# Mutating a helical minibinder against a chemotaxis protein

The target is a bacterial chemotaxis protein in which helices alternate with short strands.

Target sequence: MPLPIVIADDSLLARKLLTKALPGGWDVEVTYAANGREALALYRDGKASVMFLDLTMPDMSGYQVLETLRHEDLNTFVIVVSADIQPQAQARVRELGAIAFVAKPVTSEALLPILKEYGLYA

Starting binder sequence: DERRRRRRERRMAEALLFVLENLYKRVKDPRVRRRLARLRRFLRENPGGVREVFRAFRELMAEIREERQ

Folding the sequences together gives this model.
């Protein structure tokens, strides 16, 4: 059964680039969210076993999404994707329950080791 | 609602079992292999315990990362 994945980013270009960066042959079913409310709705619908989460979405930030997920049950592998590479930002998202942080622009080279490390890609 | 939550939990349990199996096949450290096997066995026997297993899994992965630093 394909692994359900949400890509949450308000930028259409960012969503396309991340999709292109996913490794070939990864058996996944991708759904897109343009904002945090959509991301949470997809999570609640069981479509986000994995969530690629941008931090800087308008209205509901990626931090707010993570806090909400933590309070609800945090049953998703969250990989944060962000331009903010400060160590404090990386530490905070891990404290909130993200398994990994990937700097924008996202590349296959950056993603593959993370996915293998966590067992998400064989 | 409760039905939606159970479905979400089953989907996540399936994903986590996939992850635990992949890591078990790849990891060589016997201490880590034993912990992965215990998590996998518990989750198979208790699918409703996915939240607890995922928390334990994240703790294990954080320990592994800490040891490499």
């Amino acid at each position: 059964m394909p692994l359900p994945i949400v890509i949450a980013d308000d930028s259409l270009l960012a969503r396309k680039l991340l999709t292109k960066a996913l490794p070939g042959g990864w058996d996944v079913e991708v759904t897109y969210a343009a904002n945090g409310r959509e991301a949470l709705a997809l999570y609640r619908d069981g479509k986000a076993s994995v969530m690629f989460l941008d931090l800087t979405m308008p209205d509901m930030s990626g931090y707010q999404v993570l806090e909400t997920l933590r309070h609800e049950d945090l049953n998703t592998f969250v990989i944060v994707v962000s331009a903010d590479i400060q160590p404090q930002a990386q530490a905070r998202v891990r404290e909130l329950g993200a398994i990994a942080f990937v700097a924008k622009p996202v590349t296959s080279e950056a993603l593959l080791p993370i996915l293998k490390e966590y067992g998400l890609y064989a | 609602d409760e039905r939606r939550r159970r479905r979400r939990e089953r989907r996540m349990a399936e994903a986590l079992l996939f992850v635990l199996e992949n890591l078990y096949k790849r990891v060589k450290d016997p201490r880590v292999r034993r912990r992965l096997a215990r998590l996998r066995r518990f989750l198979r026997e208790n699918p409703g315990g996915v939240r607890e297993v995922f928390r334990a899994f994240r703790e294990l992965m954080a320990e592994i990362r800490e040891e490499r630093q």

The site runs from the target's Tyr43, Arg44 and Asp45, past Asp73 and the strand carrying Thr76 and Phe77, to the C-terminal stretch from Lys116 to Leu120. The binder meets it with its first and third helices.

All structures and changes in binding described here are computed, and none has been measured. Each mutant is built on the working design, the best so far, and compared with it. Mutations are always in the binder.

## 1. Arg51Ile, Phe57Leu and Arg58Tyr

The mutant combining Arg51Ile, Phe57Leu and Arg58Tyr ranks worse than the starting design. All three lie in the third helix. Ile51 stays against the target's Asp73 but offers it no countercharge, while Leu57 keeps the target's Phe77 and loses Tyr118. Tyr58 leaves the target's Leu74 for Gly97, Ile99 and a hydrogen bond to the Arg94 backbone. The cost cannot be assigned to any one mutation.

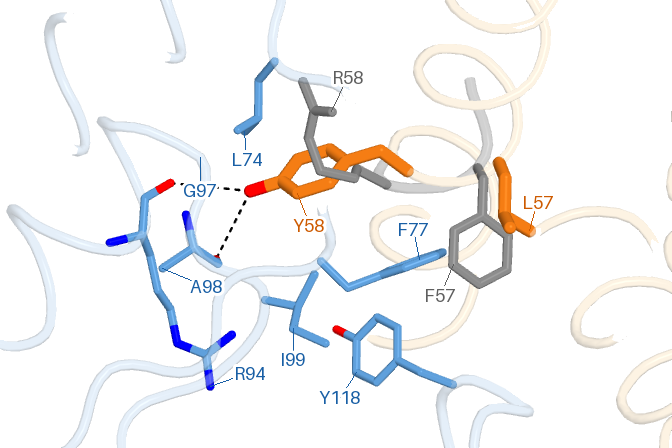
Arg58Tyr and Phe57Leu near the target's Phe77, Arg94, Ile99 and Tyr118, with old side chains gray, new ones orange and target residues blue. These views use one predicted model apiece and draw its polar contacts as dashes; a bond that most other predictions lack is treated as absent in the text.

## 2. Arg8Lys, Asn22His and Arg51His

With Arg8Lys, Asn22His and Arg51His, the binder ranks far worse. The mutant cannot be placed reliably on the target, so its contacts are unknown. In the working design, Arg8 forms a salt bridge with the target's Asp73, Arg51 rests against that same aspartate, and Asn22 hydrogen-bonds to the target's Gly119 backbone. Both ends of the interface are thus altered at once.

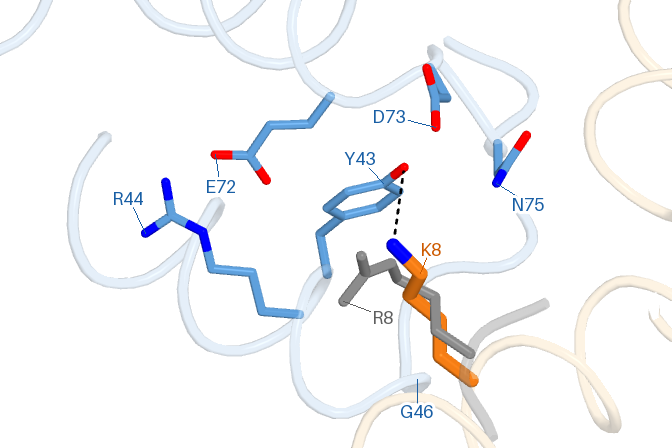
Arg8Lys beside the target's Tyr43, Arg44 and Asp73.

## 3. Phe18Gln

Phe18Gln leaves the ranking about where it was. This first-helix phenylalanine only grazes the target's Gly119 and Leu120, and glutamine still brushes Gly119. The ring apparently buries too little surface here to be missed, and the starting design stays in place.

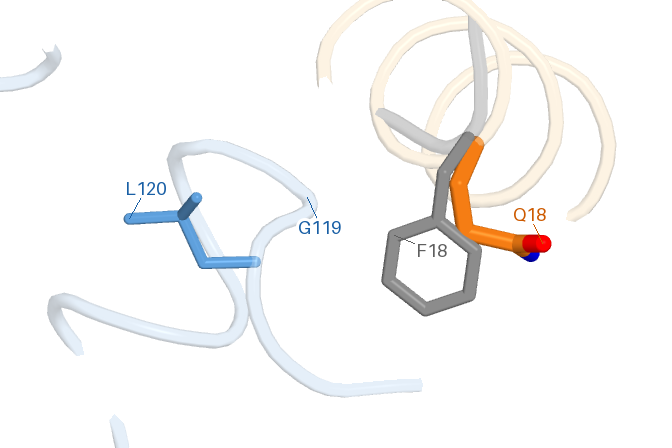
Phe18Gln near the target's Gly119 and Leu120.

## 4. Arg11Ala

Arg11Ala is a better predicted binder and becomes the working design. Arg11, in the first helix, hydrogen-bonds to the backbone of the target's Gly46. With alanine there, the binder's own backbone bonds to the target's Ser49 instead. Removing a long, flexible side chain plausibly lets the helix settle against this loop, and alanine also suits helical structure.

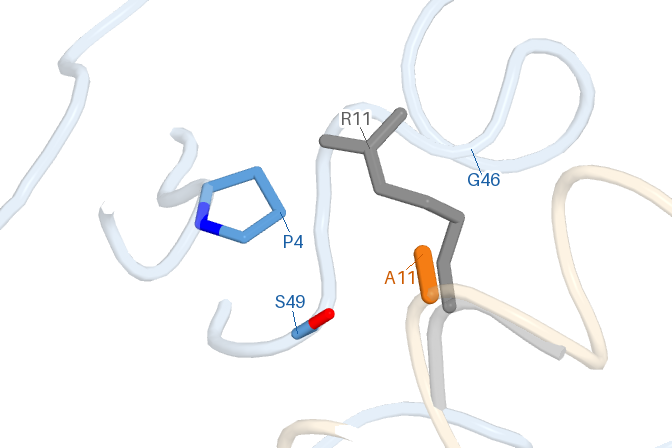
Arg11Ala beside the target's Pro4, Gly46 and Ser49.

## 5. Glu14Ile, Val19Ile and Phe57Leu

Together, Glu14Ile, Val19Ile and Phe57Leu make a far poorer predicted binder. Ile14 gains a nonpolar contact with the target's Met1, and Ile19 meets the same target residues as valine: Phe77, Gly119 and Leu120. Leu57, however, loses the target's Tyr118 and hardly reaches Phe77. The missing aromatic ring is a likely cost, though crowding by the larger Ile19 could contribute.

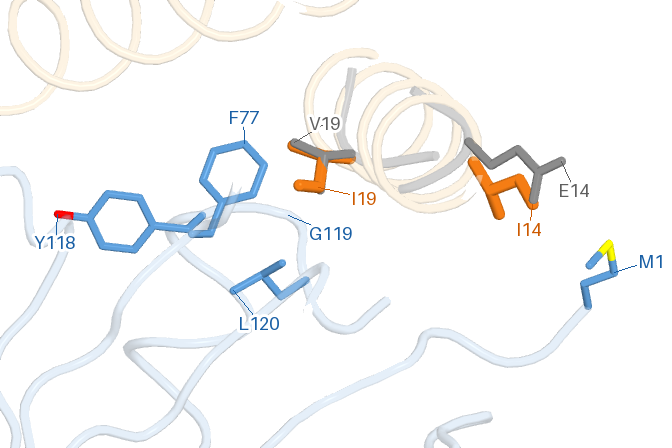
Val19Ile and Glu14Ile with the target's Met1, Phe77, Gly119 and Leu120.

## 6. Leu23Phe, Phe57Trp and Arg68Tyr

The combination of Leu23Phe, Phe57Trp and Arg68Tyr ranks far worse. Trp57 holds the target's Phe77 and Tyr118 and adds Ile99, but Phe23 gives up leucine's fit against Tyr118 and Gly119. Tyr68 makes no lasting contact, where arginine just reached the target's Glu117. Positions 23 and 57 both border the target's Tyr118, so enlarging them together may overfill that space.

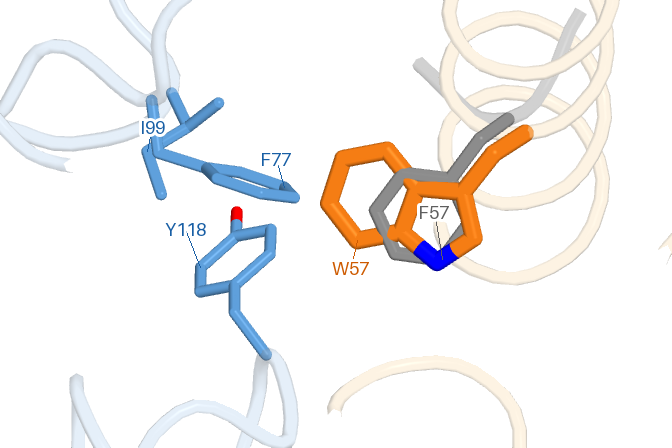
Phe57Trp among the target's Phe77, Ile99 and Tyr118.

## 7. Ala11Glu, Leu16Asp and Arg58Gln

Introducing Ala11Glu, Leu16Asp and Arg58Gln gives a far poorer predicted binder. Glu11 loses the backbone hydrogen bond to the target's Ser49. Asp16 largely withdraws from the target's Phe77, and Gln58 trades arginine's packing against Leu74 and Ile99 for glancing contacts. A carboxylate is costly to bury beside an aromatic ring, but any of these losses could matter.

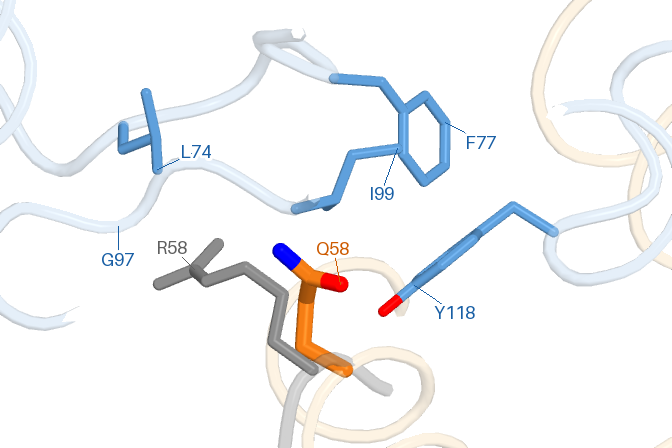
Arg58Gln near the target's Leu74, Phe77, Gly97, Ile99 and Tyr118.

## 8. Met12His

Met12His ranks worse. Methionine reaches from the first helix across the target's Asn75, Thr76 and Phe77. Histidine turns toward the target's Tyr43 and Ser49 and hydrogen-bonds to the Asn75 backbone, leaving Thr76 and Phe77 behind. The binder's Leu16 also loses Phe77. The new hydrogen bond seems a poor trade for flexible, nonpolar cover over the strand.

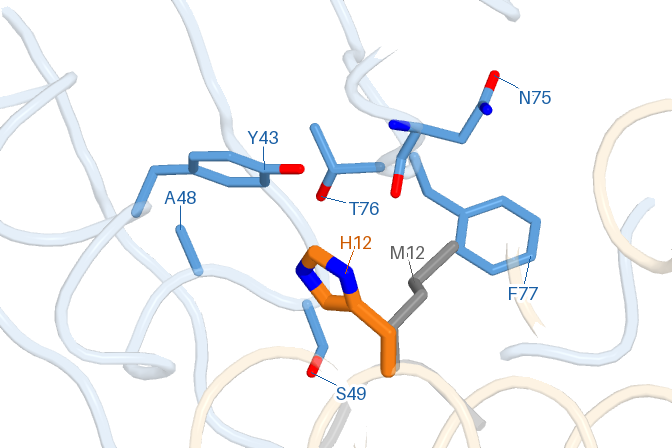
Met12His with the target's Tyr43, Ser49, Asn75, Thr76 and Phe77.

## 9. Arg8Gly, Met12Ala and Glu14Ile

The mutant carrying Arg8Gly, Met12Ala and Glu14Ile is a poorer predicted binder. Gly8 cannot make arginine's salt bridge to the target's Asp73, and Ile14 finds no consistent partner. Ala12 still touches the target's Asn75 but falls short of Thr76 and Phe77. That echoes the loss with histidine, although position 12 is not isolated here.

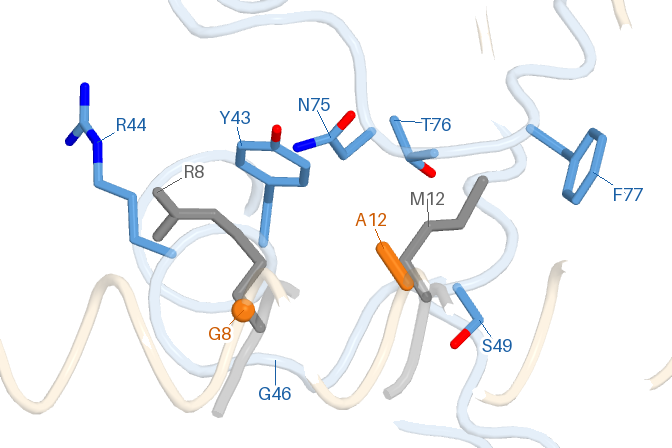
Arg8Gly and Met12Ala facing the target's Tyr43, Arg44, Asn75 and Phe77.

## 10. Arg8Lys

Arg8Lys alone ranks about level with the working design and is not kept. Lysine preserves the salt bridge to the target's Asp73 and the contact with Tyr43, while dropping the hydrogen bond to the Arg44 backbone. This tolerance suggests that the trouble in mutant 2 comes from its histidines.

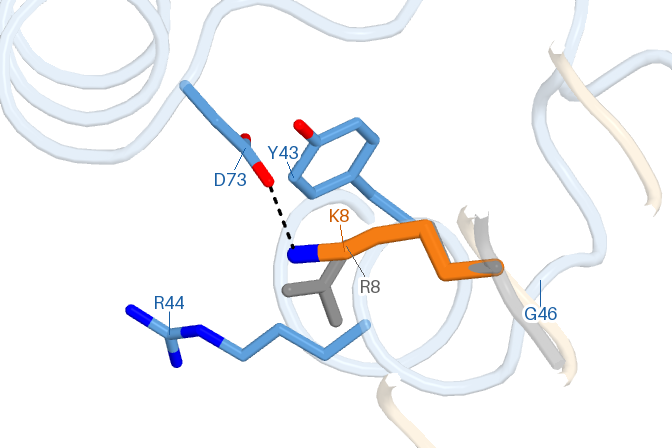
Arg8Lys with the target's Tyr43, Arg44, Gly46 and Asp73.

## 11. Arg8Gly

Arg8Gly makes no clear difference to predicted binding, and arginine stays. Glycine gives up the salt bridge to the target's Asp73 and the contacts with Tyr43 and Arg44. The binder's Arg51 gains a hydrogen bond to the Asp73 backbone, perhaps compensating. Arg8 therefore looks dispensable, which shifts suspicion in mutant 9 toward the other mutations, particularly Met12Ala.

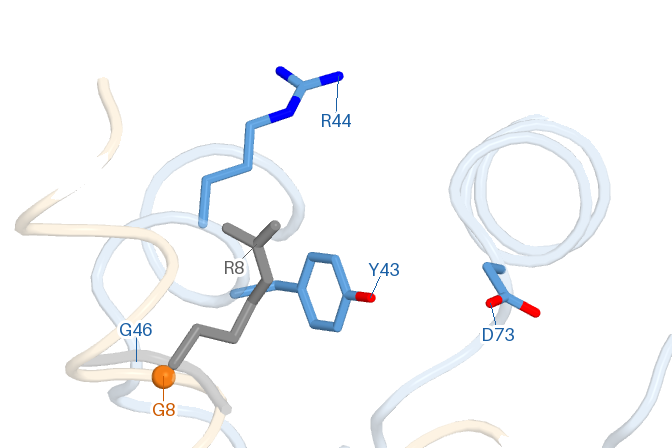
Arg8Gly opposite the target's Tyr43, Arg44, Gly46 and Asp73.

## 12. Arg8His, Leu23Asn and Phe57Asn

With Arg8His, Leu23Asn and Phe57Asn, the design ranks far worse. His8 hydrogen-bonds to the target's Tyr43 backbone and Asn23 to its Gly119 backbone, while Asn57 scarcely reaches Phe77. Positions 23 and 57 both lose the target's Tyr118, as does the binder's Met61. Since position 8 tolerates even glycine, uncovering this aromatic patch is the likelier cause.

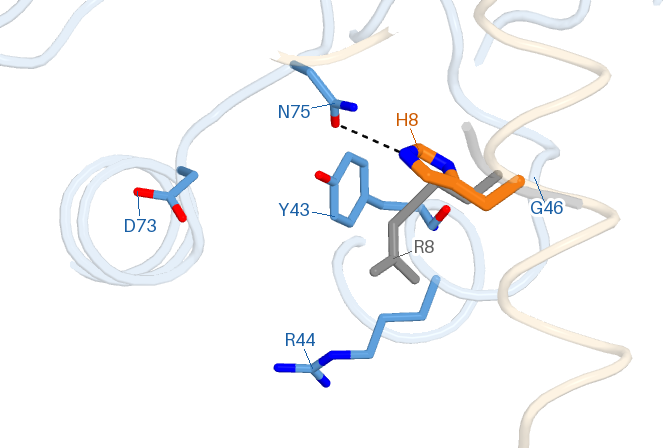
Arg8His beside the target's Tyr43, Arg44 and Asp73.

## 13. Arg7Ala, Arg38Glu and Phe57Leu

Arg7Ala, Arg38Glu and Phe57Leu yield a poorer predicted binder. Ala7 loses only a faint contact with the target's Asp45, and position 38, in the second helix, stays clear of the target with either side chain. Leu57 keeps the target's Phe77 but again loses Tyr118. That is the most evident cost, though the charge reversal at 38 could affect the binder itself.

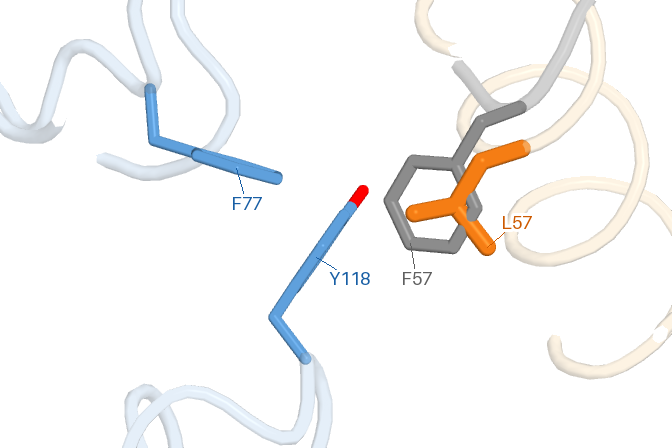
Phe57Leu with the target's Phe77 and Tyr118.

## 14. Glu14Ile, Phe54His and Arg65Glu

The mutant with Glu14Ile, Phe54His and Arg65Glu ranks better, and all three pass into the working design. Ile14 lies against the target's Met1, which glutamate only brushed. His54 keeps the target's Phe77 but releases Thr76. In the third helix, Arg65 pairs with the target's Glu117 yet sits close to the like-charged Arg94, whereas Glu65 forms a salt bridge with Arg94. Turning repulsion into attraction is an appealing explanation, but none of the three is tested alone.

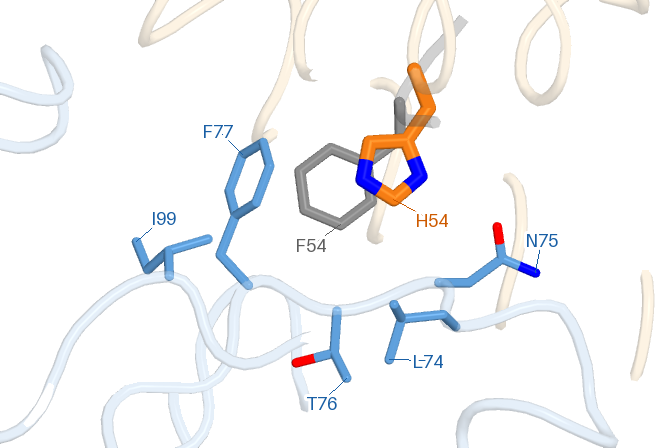
Phe54His near the target's Leu74, Thr76, Phe77 and Ile99.

## 15. Met61Arg

Met61Arg ranks about the same and is not carried forward. Arginine retains methionine's contact with the target's Tyr118 and adds a salt bridge and a hydrogen bond to Glu117, the latter through its backbone. The added contacts bring no clear gain, possibly because they barely repay the cost of stripping water from the charged groups.

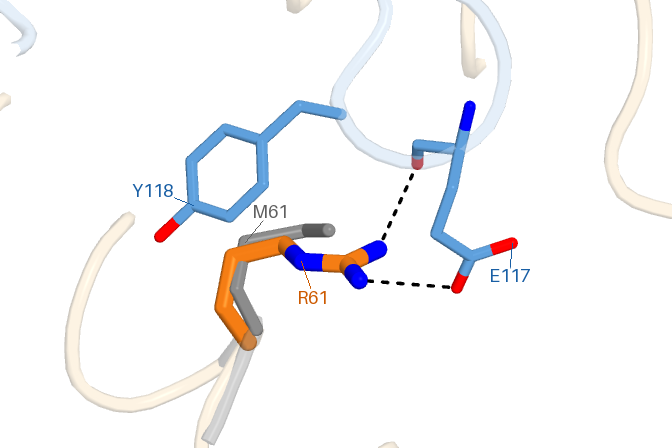
Met61Arg beside the target's Glu117 and Tyr118.

## 16. Asn22His

Asn22His is a far poorer predicted binder, and no dependable bound arrangement emerges. Asn22, late in the first helix, nestles against the target's Gly119 and hydrogen-bonds to its backbone. Histidine can also form hydrogen bonds, but its bulkier ring may not fit that geometry. This mutation could by itself account for the result of mutant 2.

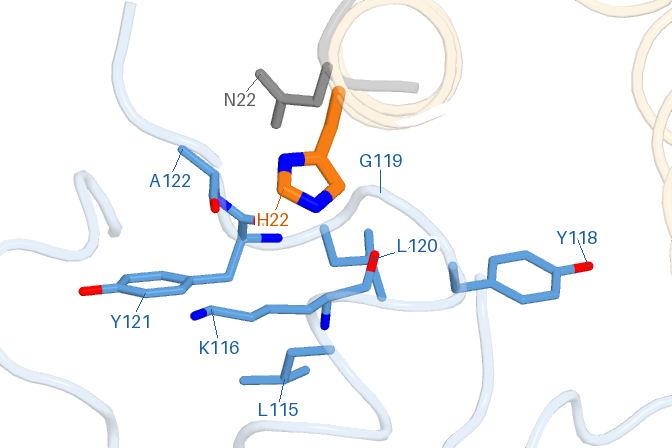
Asn22His laid onto the working design's pose, near the target's Tyr118, Gly119 and Leu120.

## 17. Asn22Asp

Asn22Asp ranks far worse, again with the binder's placement uncertain. Aspartate is nearly the shape of asparagine, so bulk cannot explain both results. It replaces the amide's hydrogen-bond donor with a negatively charged oxygen, a poor partner for a backbone carbonyl. The target's Gly119 appears to need a donor that is also compact.

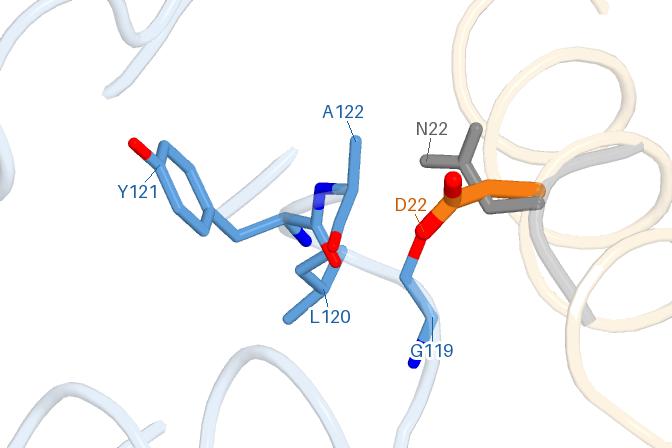
Asn22Asp laid onto the working design's pose, near the target's Gly119, Leu120 and Tyr121.

## 18. Arg7Ala

Arg7Ala leaves predicted binding essentially unchanged and is not adopted. In the current working design, Arg7 forms a salt bridge with the target's Asp45, whereas alanine only skims that region. This pair at the rim probably contributes little, which is consistent with Phe57Leu being the main cost in mutant 13.

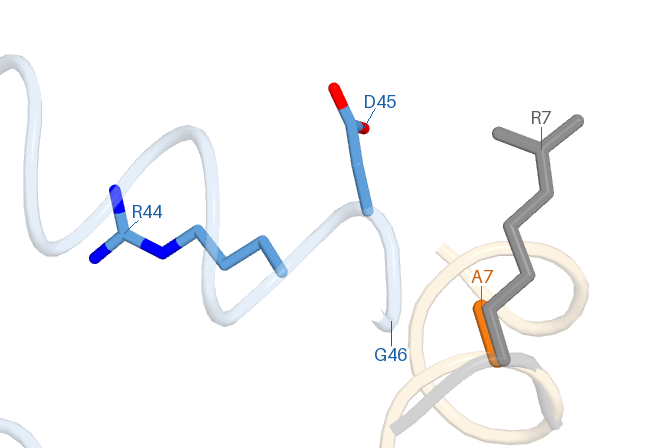
Arg7Ala near the target's Arg44, Asp45 and Gly46.

## 19. Arg26Gln

Arg26Gln ranks on a par with the working design, which keeps its arginine. Both side chains hydrogen-bond from the end of the first helix to the backbone of the target's Lys116. A neutral donor seems to serve as well as a charged one.

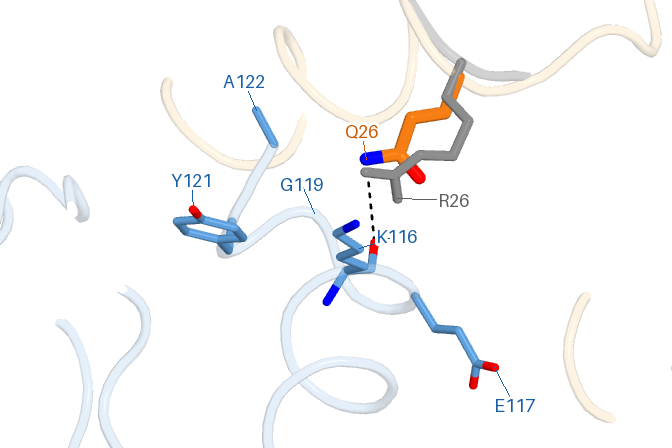
Arg26Gln with the target's Lys116, Glu117 and Gly119.

## The final design

The best design overall is mutant 14, which carries Arg11Ala, Glu14Ile, Phe54His and Arg65Glu. It is a far better predicted binder than the starting design, and its interface is modelled with confidence.

Final binder sequence: DERRRRRRERAMAIALLFVLENLYKRVKDPRVRRRLARLRRFLRENPGGVREVHRAFRELMAEIEEERQ

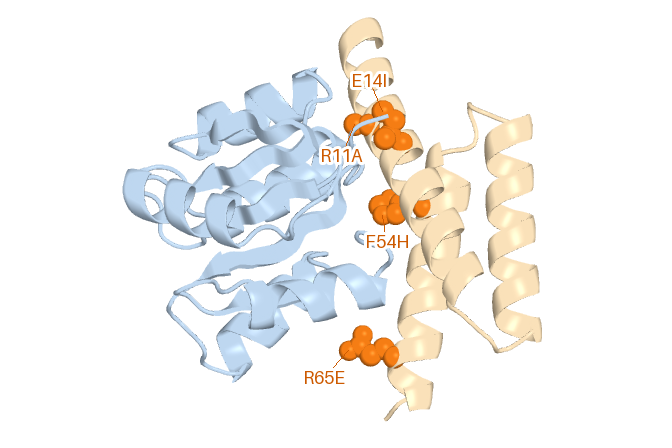
The whole final complex, with the target pale blue, the binder pale orange and side chains that differ from the start as orange spheres.

## What this target wants from a binder

The predictions favor nonpolar cover over the target's Phe77 and Tyr118, supplied by the binder's Met12, Val19, Leu23 and Phe57. Met12 has direct support from a single mutation. Every mutant that alters 19, 23 or 57 ranks worse, though always with other changes present. Phenylalanine at 57 spans both target rings, while leucine and asparagine do not.

The sharpest preference is for asparagine at binder position 22, a compact, neutral amide against the target's Gly119 backbone. At position 11, alanine is favored over arginine beside the target's Gly46 and Ser49. Ile14 against the target's Met1, His54 against Phe77 and Glu65 opposite Arg94 are favored as a set.

Binder positions 7, 8, 18, 26 and 61 tolerate the single substitutions tried, and gaining or losing a salt bridge at the rim changes little. The predictions argue against histidine or aspartate at 22, against several bulky additions at once around the target's Tyr118, and against trading nonpolar cover of the aromatic patch for extra hydrogen bonds.